Side chains at the interface of a minibinder and an AsnC family regulator

The surface covered on this target, an AsnC family transcriptional regulator, combines an exposed strand edge with neighboring hydrophobic, polar and charged side chains. The binder is a 64-residue miniprotein. All structures and outcomes here come from computation rather than measurement, and real binding may differ.

Target sequence: MSNQALAERVHTSPPTCLRRVKRLHDAGLIERQVAILNPQRMAEVIGHGLTAIVEITLDRQDTGALEMFEARVADDFSVQQCYRVSPGPDFCLVVHAKDMPDYQAITQRLFTSDANVRNVKAFFSVKRSKFGAELPLR

Starting binder: PTEEEAEEVRKQILELVKLMMKTKSGKESRRYWAEIQRLAEGYPVLIIIDNFGIEVEVEPKPEN

This is the structural model for those sequences.
């Protein structure tokens, strides 16, 4: 059985699969595509980095203040994730730094410099046991 | 025995975090962090840095 004959029977030809991915992208269902790097192999090249889960508490918590904070962190590559949460802190961030001096610079430019940031509490990740971005469709 | 071992590990990790916070060297910072990760292997470890300081907790290994 040729590859072409098999593909025609199951609706999964290579061109058909490409068209389906393109349709998802054009429909806005794919926000972006990223590679997840192998941390052990990256440590061989650039050394281990620091990942921190950072809880942020603001003094003012109105919608405008929340949106201003979100805009402030949105363009910073060191902030991998930002979640607005409740109750407790106002935000939960995932921050990556290459080392502690880098982490301190990140906190200075994003948090210490912001008069509305009242509290910064960082939990340092000693081991990443699981990492994923897949949607659980079942 | 594991409780005494956990307290010794906690003290070692706390000192390494203090050294990390003081150094201006990225190379030293990565070296200290690698040692923290080595010491933390096999223990439940919590490392928190906030406005009030550094908190390190290390729990004894589960016996069972």
């Amino acid at each position: 059985m040729s590859n072409q004959a098999l593909a025609e029977r199951v609706h999964t030809s290579p061109p058909t699969c490409l068209r389906r991915v393109k349709r998802l992208h054009d429909a806005g269902l794919i926000e972006r595509q990223v590679a997840i790097l192998n941390p052990q192999r990256m440590a061989e090249v650039i050394g281990h980095g620091l990942t921190a889960i950072v809880e942020i508490t603001l003094d003012r918590q109105d919608t405008g203040a929340l949106e201003m904070f979100e805009a402030r962190v949105a363009d910073d590559f060191s902030v991998q994730q930002c979640y607005r949460v409740s109750p407790g802190p106002d935000f939960c961030l995932v921050v990556h730094a290459k080392d502690m001096p880098d982490y301190q610079a990140i906190t200075q430019r994003l948090f210490t410099s912001d008069a509305n940031v009242r509290n910064v509490k960082a939990f340092f990740s000693v081991k990443r046991s699981k990492f994923g971005a897949e949607l659980p469709l079942r | 025995p594991t409780e005494e071992e956990a307290e010794e590990v906690r003290k070692q990790i706390l000192e390494l975090v203090k050294l990390m916070m003081k150094t201006k060297s990225g190379k030293e910072s990565r070296r200290y962090w690698a040692e923290i990760q080595r010491l933390a292997e096999g223990y439940p470890v919590l490392i928190i840095i906030d406005n009030f300081g550094i908190e390190v907790e290390v729990e004894p290994k589960p016996e069972n």

At the start, the binder's first strand pairs with the target's edge at Ala122 and Phe124, and its first two helices lie against target Leu50 and Met100. Each mutant is built on, and compared with, the working design, the best one so far.

1. What happens on changing tryptophan 33 to tyrosine in the binder's second helix and asparagine 51 to tyrosine just past its strand? The mutant underperforms badly in silico, with no reliable placement on the target. Trp33 lay against target Leu50, Ser125 and Val126, while Asn51 hydrogen-bonded to target Asn119 and the backbone of Arg118 and Val120. Tyrosine may be too small for the first role or too bulky for the second.

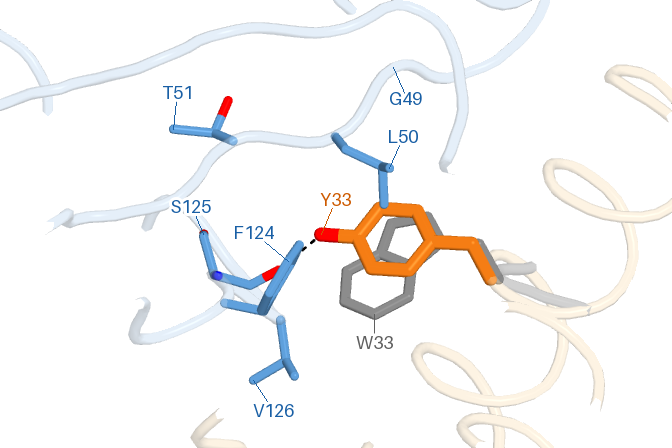
Tryptophan 33 to tyrosine near target Leu50, Ser125 and Val126, with the old side chain gray, the new one orange and target residues blue. Throughout, dashed lines are the polar contacts of just the one model drawn; the text counts only contacts that most of the models share.

2. How about methionine 20 to isoleucine and arginine 30 to asparagine in the helices, with isoleucine 48 to leucine in the strand? The modelled interface deteriorates sharply. Ile20 keeps target Met100 but loses Leu50, and the short, neutral Asn30 gives up a salt bridge to target Asp99. Leu48 still meets target Lys121 and Phe123, so the helix mutations seem the likelier cause.

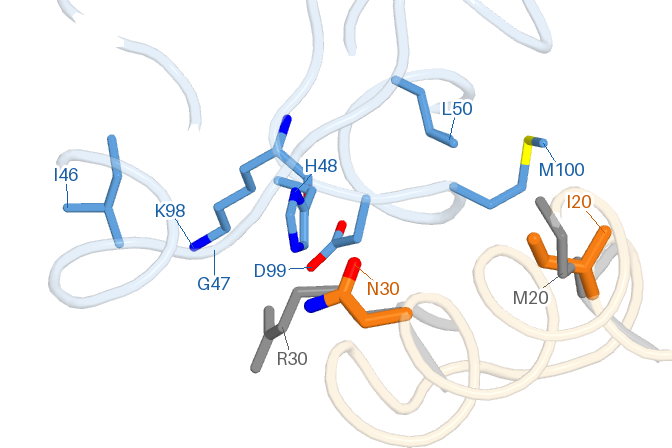
Arginine 30 to asparagine and methionine 20 to isoleucine, with target Leu50, Asp99 and Met100.

3. What follows from threonine 23 to alanine between the helices, valine 45 to tryptophan in the strand and asparagine 51 to leucine? The calculation strongly disfavors them and finds no convincing complex. Thr23 and Val45 only grazed the target. Leucine's side chain cannot make Asn51's hydrogen bonds, a plausible cost, though the large tryptophan could also interfere.

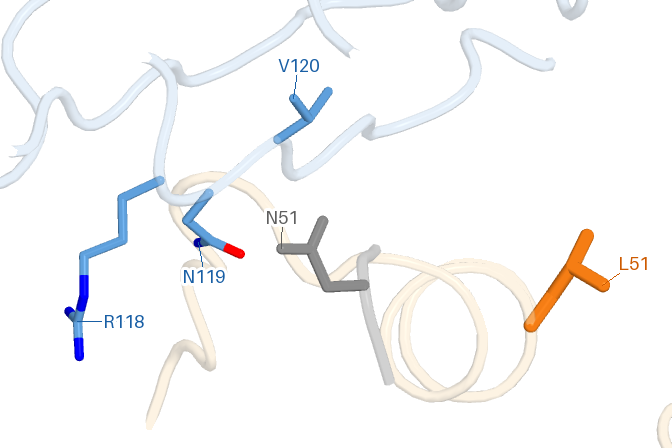
Asparagine 51 to leucine, overlaid on the earlier design's pose beside target Arg118, Asn119 and Val120.

4. Do longer strand residues help, with isoleucine 47 to methionine and aspartate 50 to glutamate? The predicted effect is negative. Met47 retains the pairing with target Phe124, Glu50 adds a hydrogen bond to target Asn119, and Asn51 gains a backbone bond to target Val120. However, Asn51 loses target Arg118 and Met20 loses target Leu50, which may outweigh the additions.

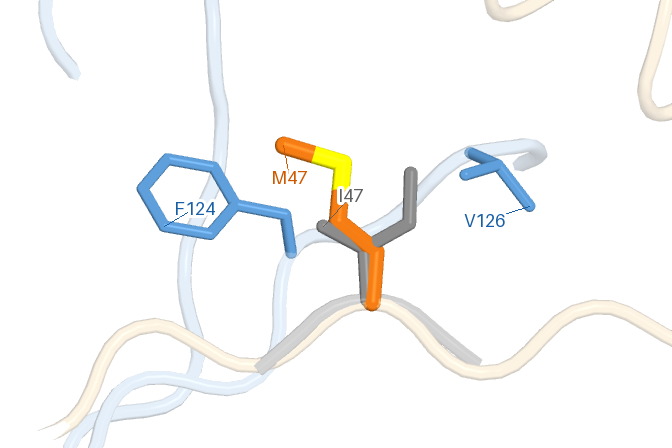
Isoleucine 47 to methionine beside target Phe124 and Val126.

5. How does the strand respond to valine 45 to asparagine, isoleucine 49 to phenylalanine and aspartate 50 to asparagine? This mutant is heavily disfavored by the calculation, and its position is uncertain. Ile49 paired with target Ala122 and rested on Phe124, and Asp50 lay against target Lys121. Crowding by the ring or loss of charge beside the lysine could be responsible.

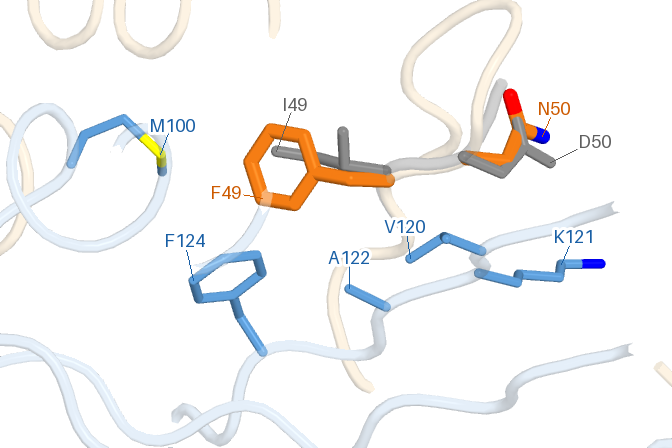
Isoleucine 49 to phenylalanine and aspartate 50 to asparagine, with target Lys121, Ala122 and Phe124.

6. What of lysine 22 to alanine in the first helix and isoleucine 48 to valine? The mutant outperforms in silico and becomes the working design. The contacts do not explain why: position 22 has no stable partner, Val48 keeps target Lys121 and Phe123, and Met20 even loses target Leu50. Alanine suits helices and valine suits strands, so the fold may benefit.

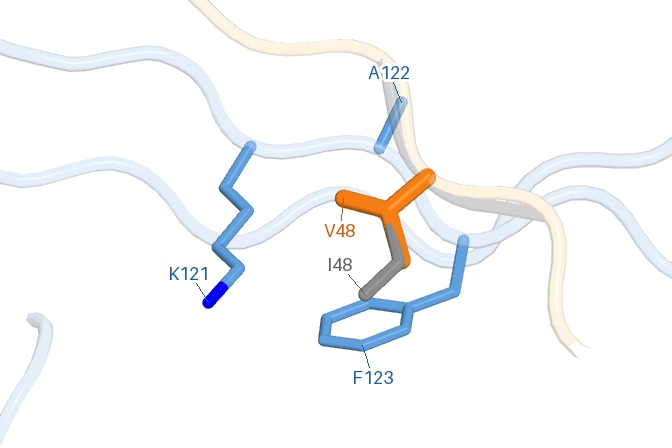
Isoleucine 48 to valine beside target Lys121 and Phe123.

7. Are aromatic rings useful, as in lysine 24 to phenylalanine in the loop and arginine 30 to tyrosine? The predicted effect is strongly negative. Phe24 only brushes target Pro101, as the lysine did. Tyr30 leans on target His48 but forfeits the salt bridge to Asp99, apparently a poor exchange.

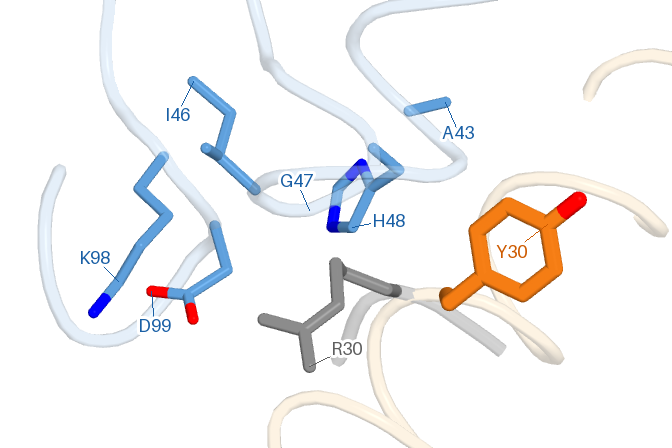
Arginine 30 to tyrosine near target His48 and Asp99.

8. What comes of methionine 21 to isoleucine in the first helix, serine 25 to isoleucine in the loop and tryptophan 33 to lysine? The modelled interface deteriorates greatly, leaving no dependable arrangement. Met21 covered target Met100, whereas Ser25 was peripheral. Replacing Trp33's broad ring with a charged chain probably suits the target's hydrophobic Leu50 poorly.

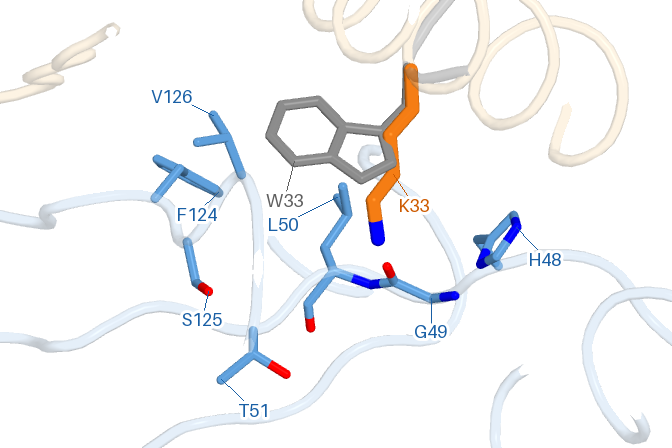
Tryptophan 33 to lysine, overlaid on the earlier design's pose near target Leu50, Ser125 and Val126.

9. And if the mutations are methionine 20 to glutamine and methionine 21 to leucine? The pair underperforms by a wide margin in silico. Both still touch target Met100, Leu21 adds packing against target Gln104, and Trp33 trades target Ser125 for Phe124. With so little contact lost, the cost may lie in placing a polar amide against a hydrophobic patch.

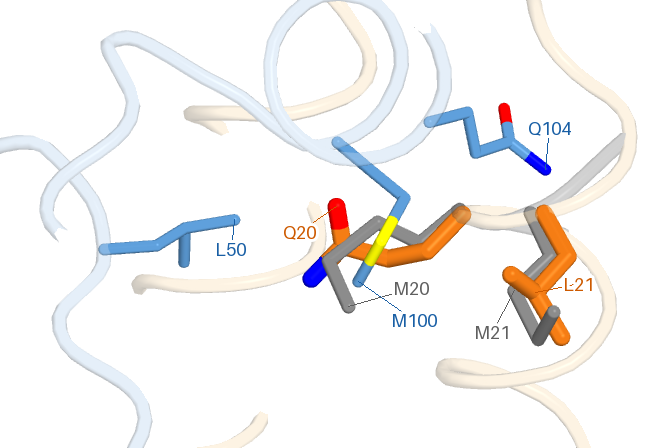
Methionine 21 to leucine and methionine 20 to glutamine, with target Leu50, Met100 and Gln104.

10. Where do lysine 18 to glutamate and glutamine 37 to leucine in the helices, plus proline 44 to asparagine in the strand, lead? The modelled interface improves, and all three enter the working design. Leu37 exchanges a hydrogen bond to the target's Val126 backbone for packing against His48 and Val126. Trp33 shifts from target Ser125 and Val126 to His48, and Met20 regains target Leu50. Better nonpolar packing is a reasonable explanation, although positions 18 and 44, which lack lasting target contacts, could contribute through the fold.

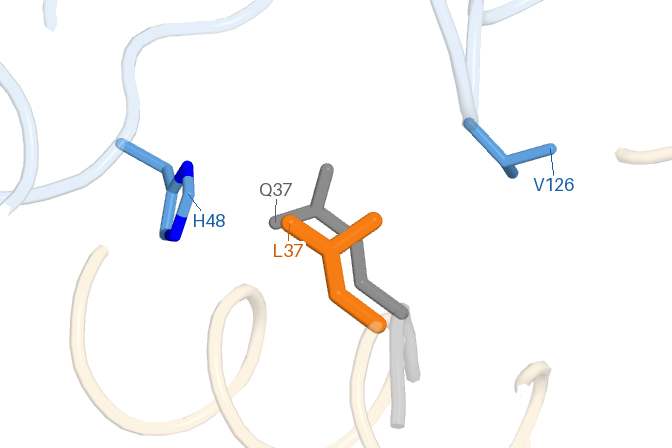
Glutamine 37 to leucine beside target His48 and Val126.

11. How do arginine 30 to glutamate, leucine 37 to phenylalanine and isoleucine 47 to valine fare? They are strongly disfavored by the calculation, which cannot place the binder confidently. Glu30 would put a negative charge where arginine paired with target Asp99, suggesting repulsion. The other mutations may disturb packing on target Val126 and Phe124.

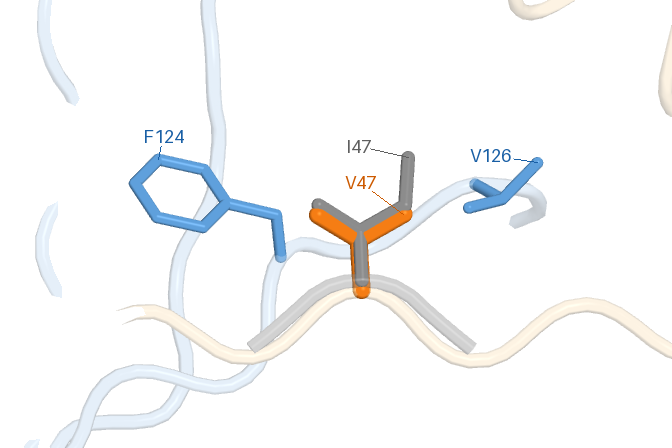
Isoleucine 47 to valine beside target Phe124 and Val126.

12. What do glycine 26 to proline and arginine 31 to lysine do in the second helix? The predicted effect is about neutral, and the working design stays. Pro26 settles against target Asp99, which glycine scarcely reached, while position 31 remains without a steady partner. An added contact need not bring an advantage.

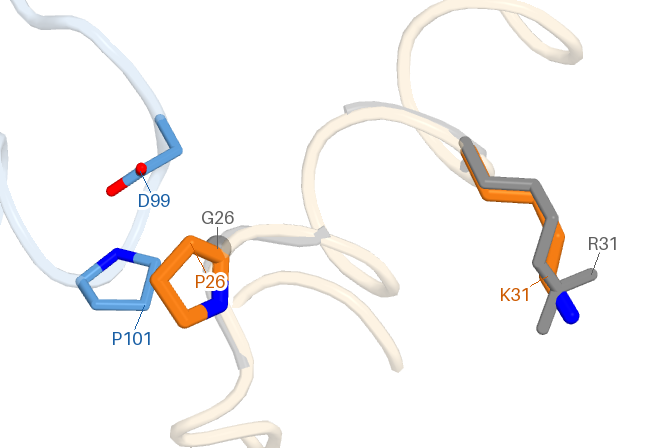
Glycine 26 to proline and arginine 31 to lysine, with target Asp99 and Pro101.

13. What if methionine 21 to leucine accompanies leucine 37 to alanine? The mutant underperforms in silico. Leu21 preserves the contacts with target Met100 and Gln104, but Ala37 no longer reaches target His48 or Val126. Trp33 also loses His48 and a hydrogen bond to the target's Gly49 backbone, suggesting that Leu37 helps position the tryptophan one helical turn away.

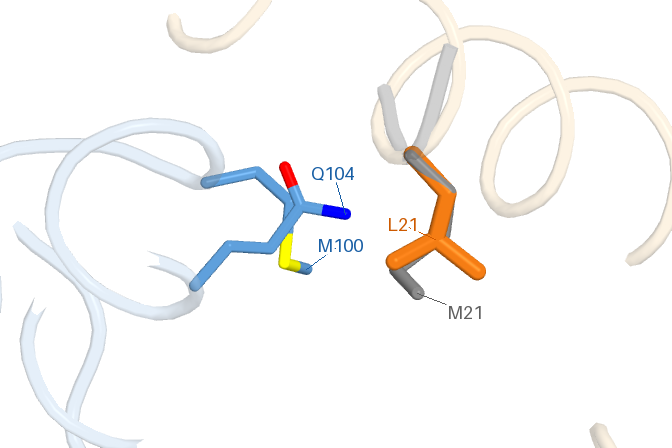
Methionine 21 to leucine beside target Met100 and Gln104.

14. What results from lysine 24 to glutamate, glycine 26 to aspartate and asparagine 51 to leucine? The modelled interface deteriorates severely. Glu24 stays at the margin, but Asp26 brings a like charge close to target Asp99. Leu51 still touches target Asn119 yet loses the hydrogen bonds to it, Arg118 and Val120. Both the repulsion and the missing bonds probably matter.

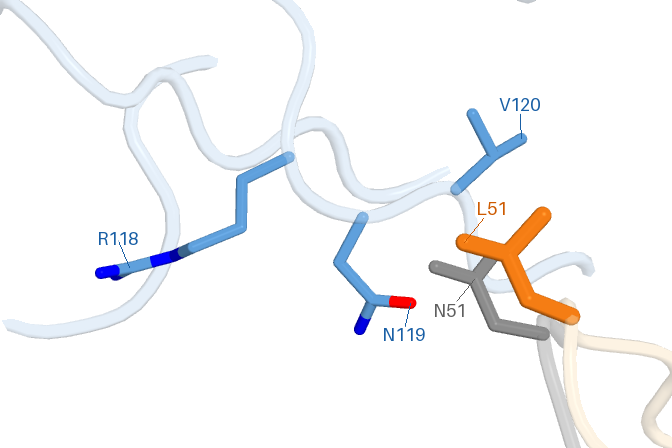
Asparagine 51 to leucine beside target Arg118, Asn119 and Val120.

15. How does the binder take methionine 20 to phenylalanine, with leucine 46 to methionine and isoleucine 47 to threonine in the strand? The predicted effect is large and negative, and no trustworthy complex emerges. Leu46 and Ile47 covered target Phe123 and Phe124, respectively. Threonine offers less hydrophobic surface, and a rigid ring at position 20 may fit poorly against target Leu50 and Met100.

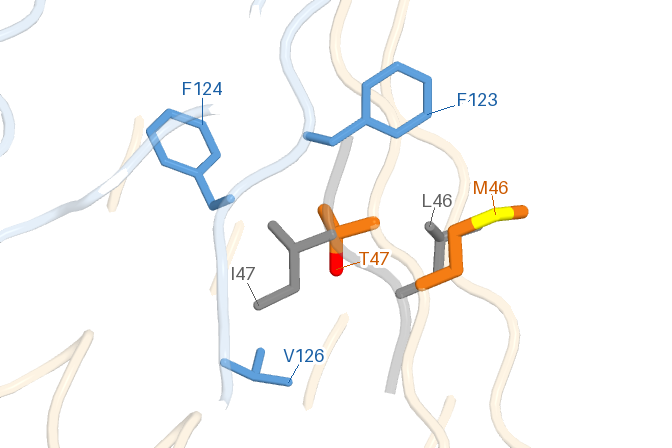
Isoleucine 47 to threonine and leucine 46 to methionine, with target Phe123, Phe124 and Val126.

16. What happens when glycine 26 to proline is paired with valine 48 to tyrosine? The calculation disfavors this mutant. Pro26 again meets target Asp99, Tyr48 keeps target Lys121 and Phe123, Trp33 gains target Ser125, and Met20 loses target Leu50. Since the proline appeared in a neutral mutant, tyrosine's bulk is the likelier problem.

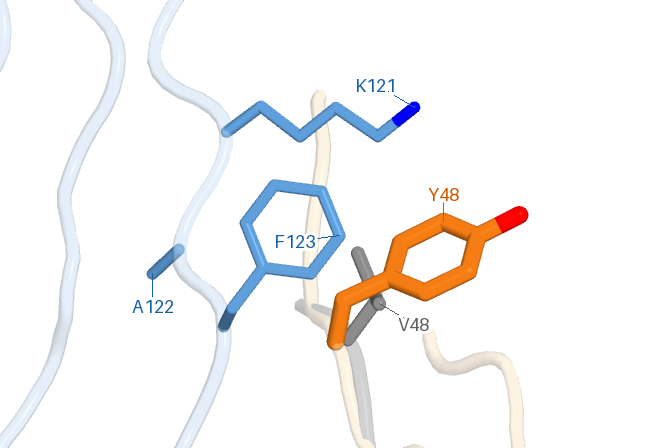
Valine 48 to tyrosine beside target Lys121 and Phe123.

17. What about three hydrophobic replacements, methionine 20 to isoleucine, tryptophan 33 to phenylalanine and asparagine 51 to isoleucine? In silico the mutant greatly underperforms, and its docking is unresolved. Phenylalanine lacks the ring nitrogen that can bond to target Gly49, and isoleucine lacks Asn51's amide. Ile20 also failed to reach target Leu50 earlier, so each mutation may contribute.

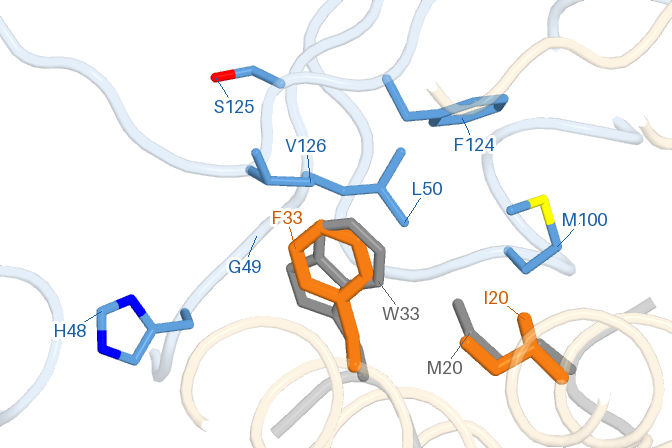
Tryptophan 33 to phenylalanine and methionine 20 to isoleucine, with target His48, Gly49, Leu50 and Met100.

18. What is the effect of arginine 30 to tyrosine, leucine 37 to phenylalanine and valine 45 to histidine? The combination is heavily disfavored by the calculation, with no clear binding geometry. Tyrosine cannot keep the salt bridge to target Asp99, and Phe37 may crowd target His48 and Val126. Val45 only skimmed Val126, and its share is unknown.

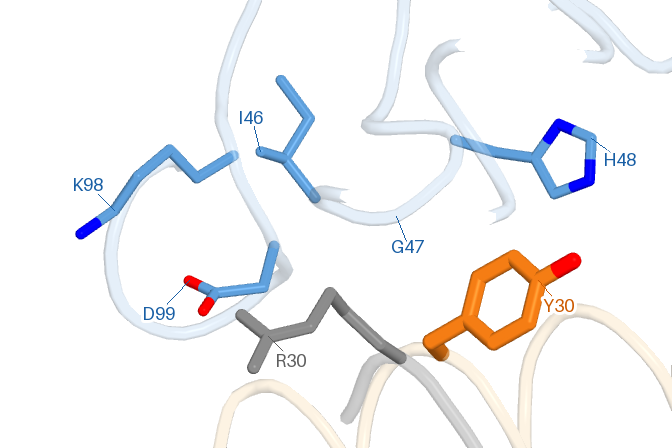
Arginine 30 to tyrosine near target His48, Lys98 and Asp99.

The best design is mutant 10, which far outperforms the start in silico. It carries lysine 18 to glutamate, lysine 22 to alanine, glutamine 37 to leucine, proline 44 to asparagine and isoleucine 48 to valine, and its interface is predicted with confidence.

Final binder: PTEEEAEEVRKQILELVELMMATKSGKESRRYWAEILRLAEGYNVLIVIDNFGIEVEVEPKPEN

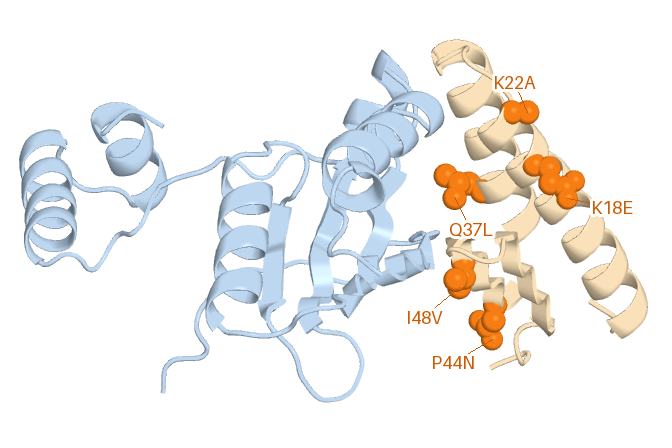
The whole final complex, with the target pale blue, the binder pale orange and side chains that differ from the start as orange spheres.

What, then, does this target want? The predictions favor a binder strand paired with target Ala122 and Phe124 through Ile49 and Ile47, with Leu46 and a compact Val48 against target Phe123 and Asp50 beside target Lys121. Just beyond it, they favor a small amide, Asn51, bonding to target Arg118, Asn119 and Val120.

On the helices, they favor flexible, nonpolar Met20 and Met21 over target Met100, with Ser29 bonding to its backbone and a positive Arg30 facing target Asp99. Trp33 and Leu37 together cover target His48, Leu50 and Val126, and the tryptophan adds a hydrogen bond to target Gly49.

Every mutant that alters binder Met20, Arg30, Trp33 or Asn51 fares far worse in the calculation, although none changes one of them alone. With that caution, the predictions argue against acidic residues near target Asp99, polar side chains on the hydrophobic patches, bulky rings along the binder's strand and nonpolar replacements for Asn51.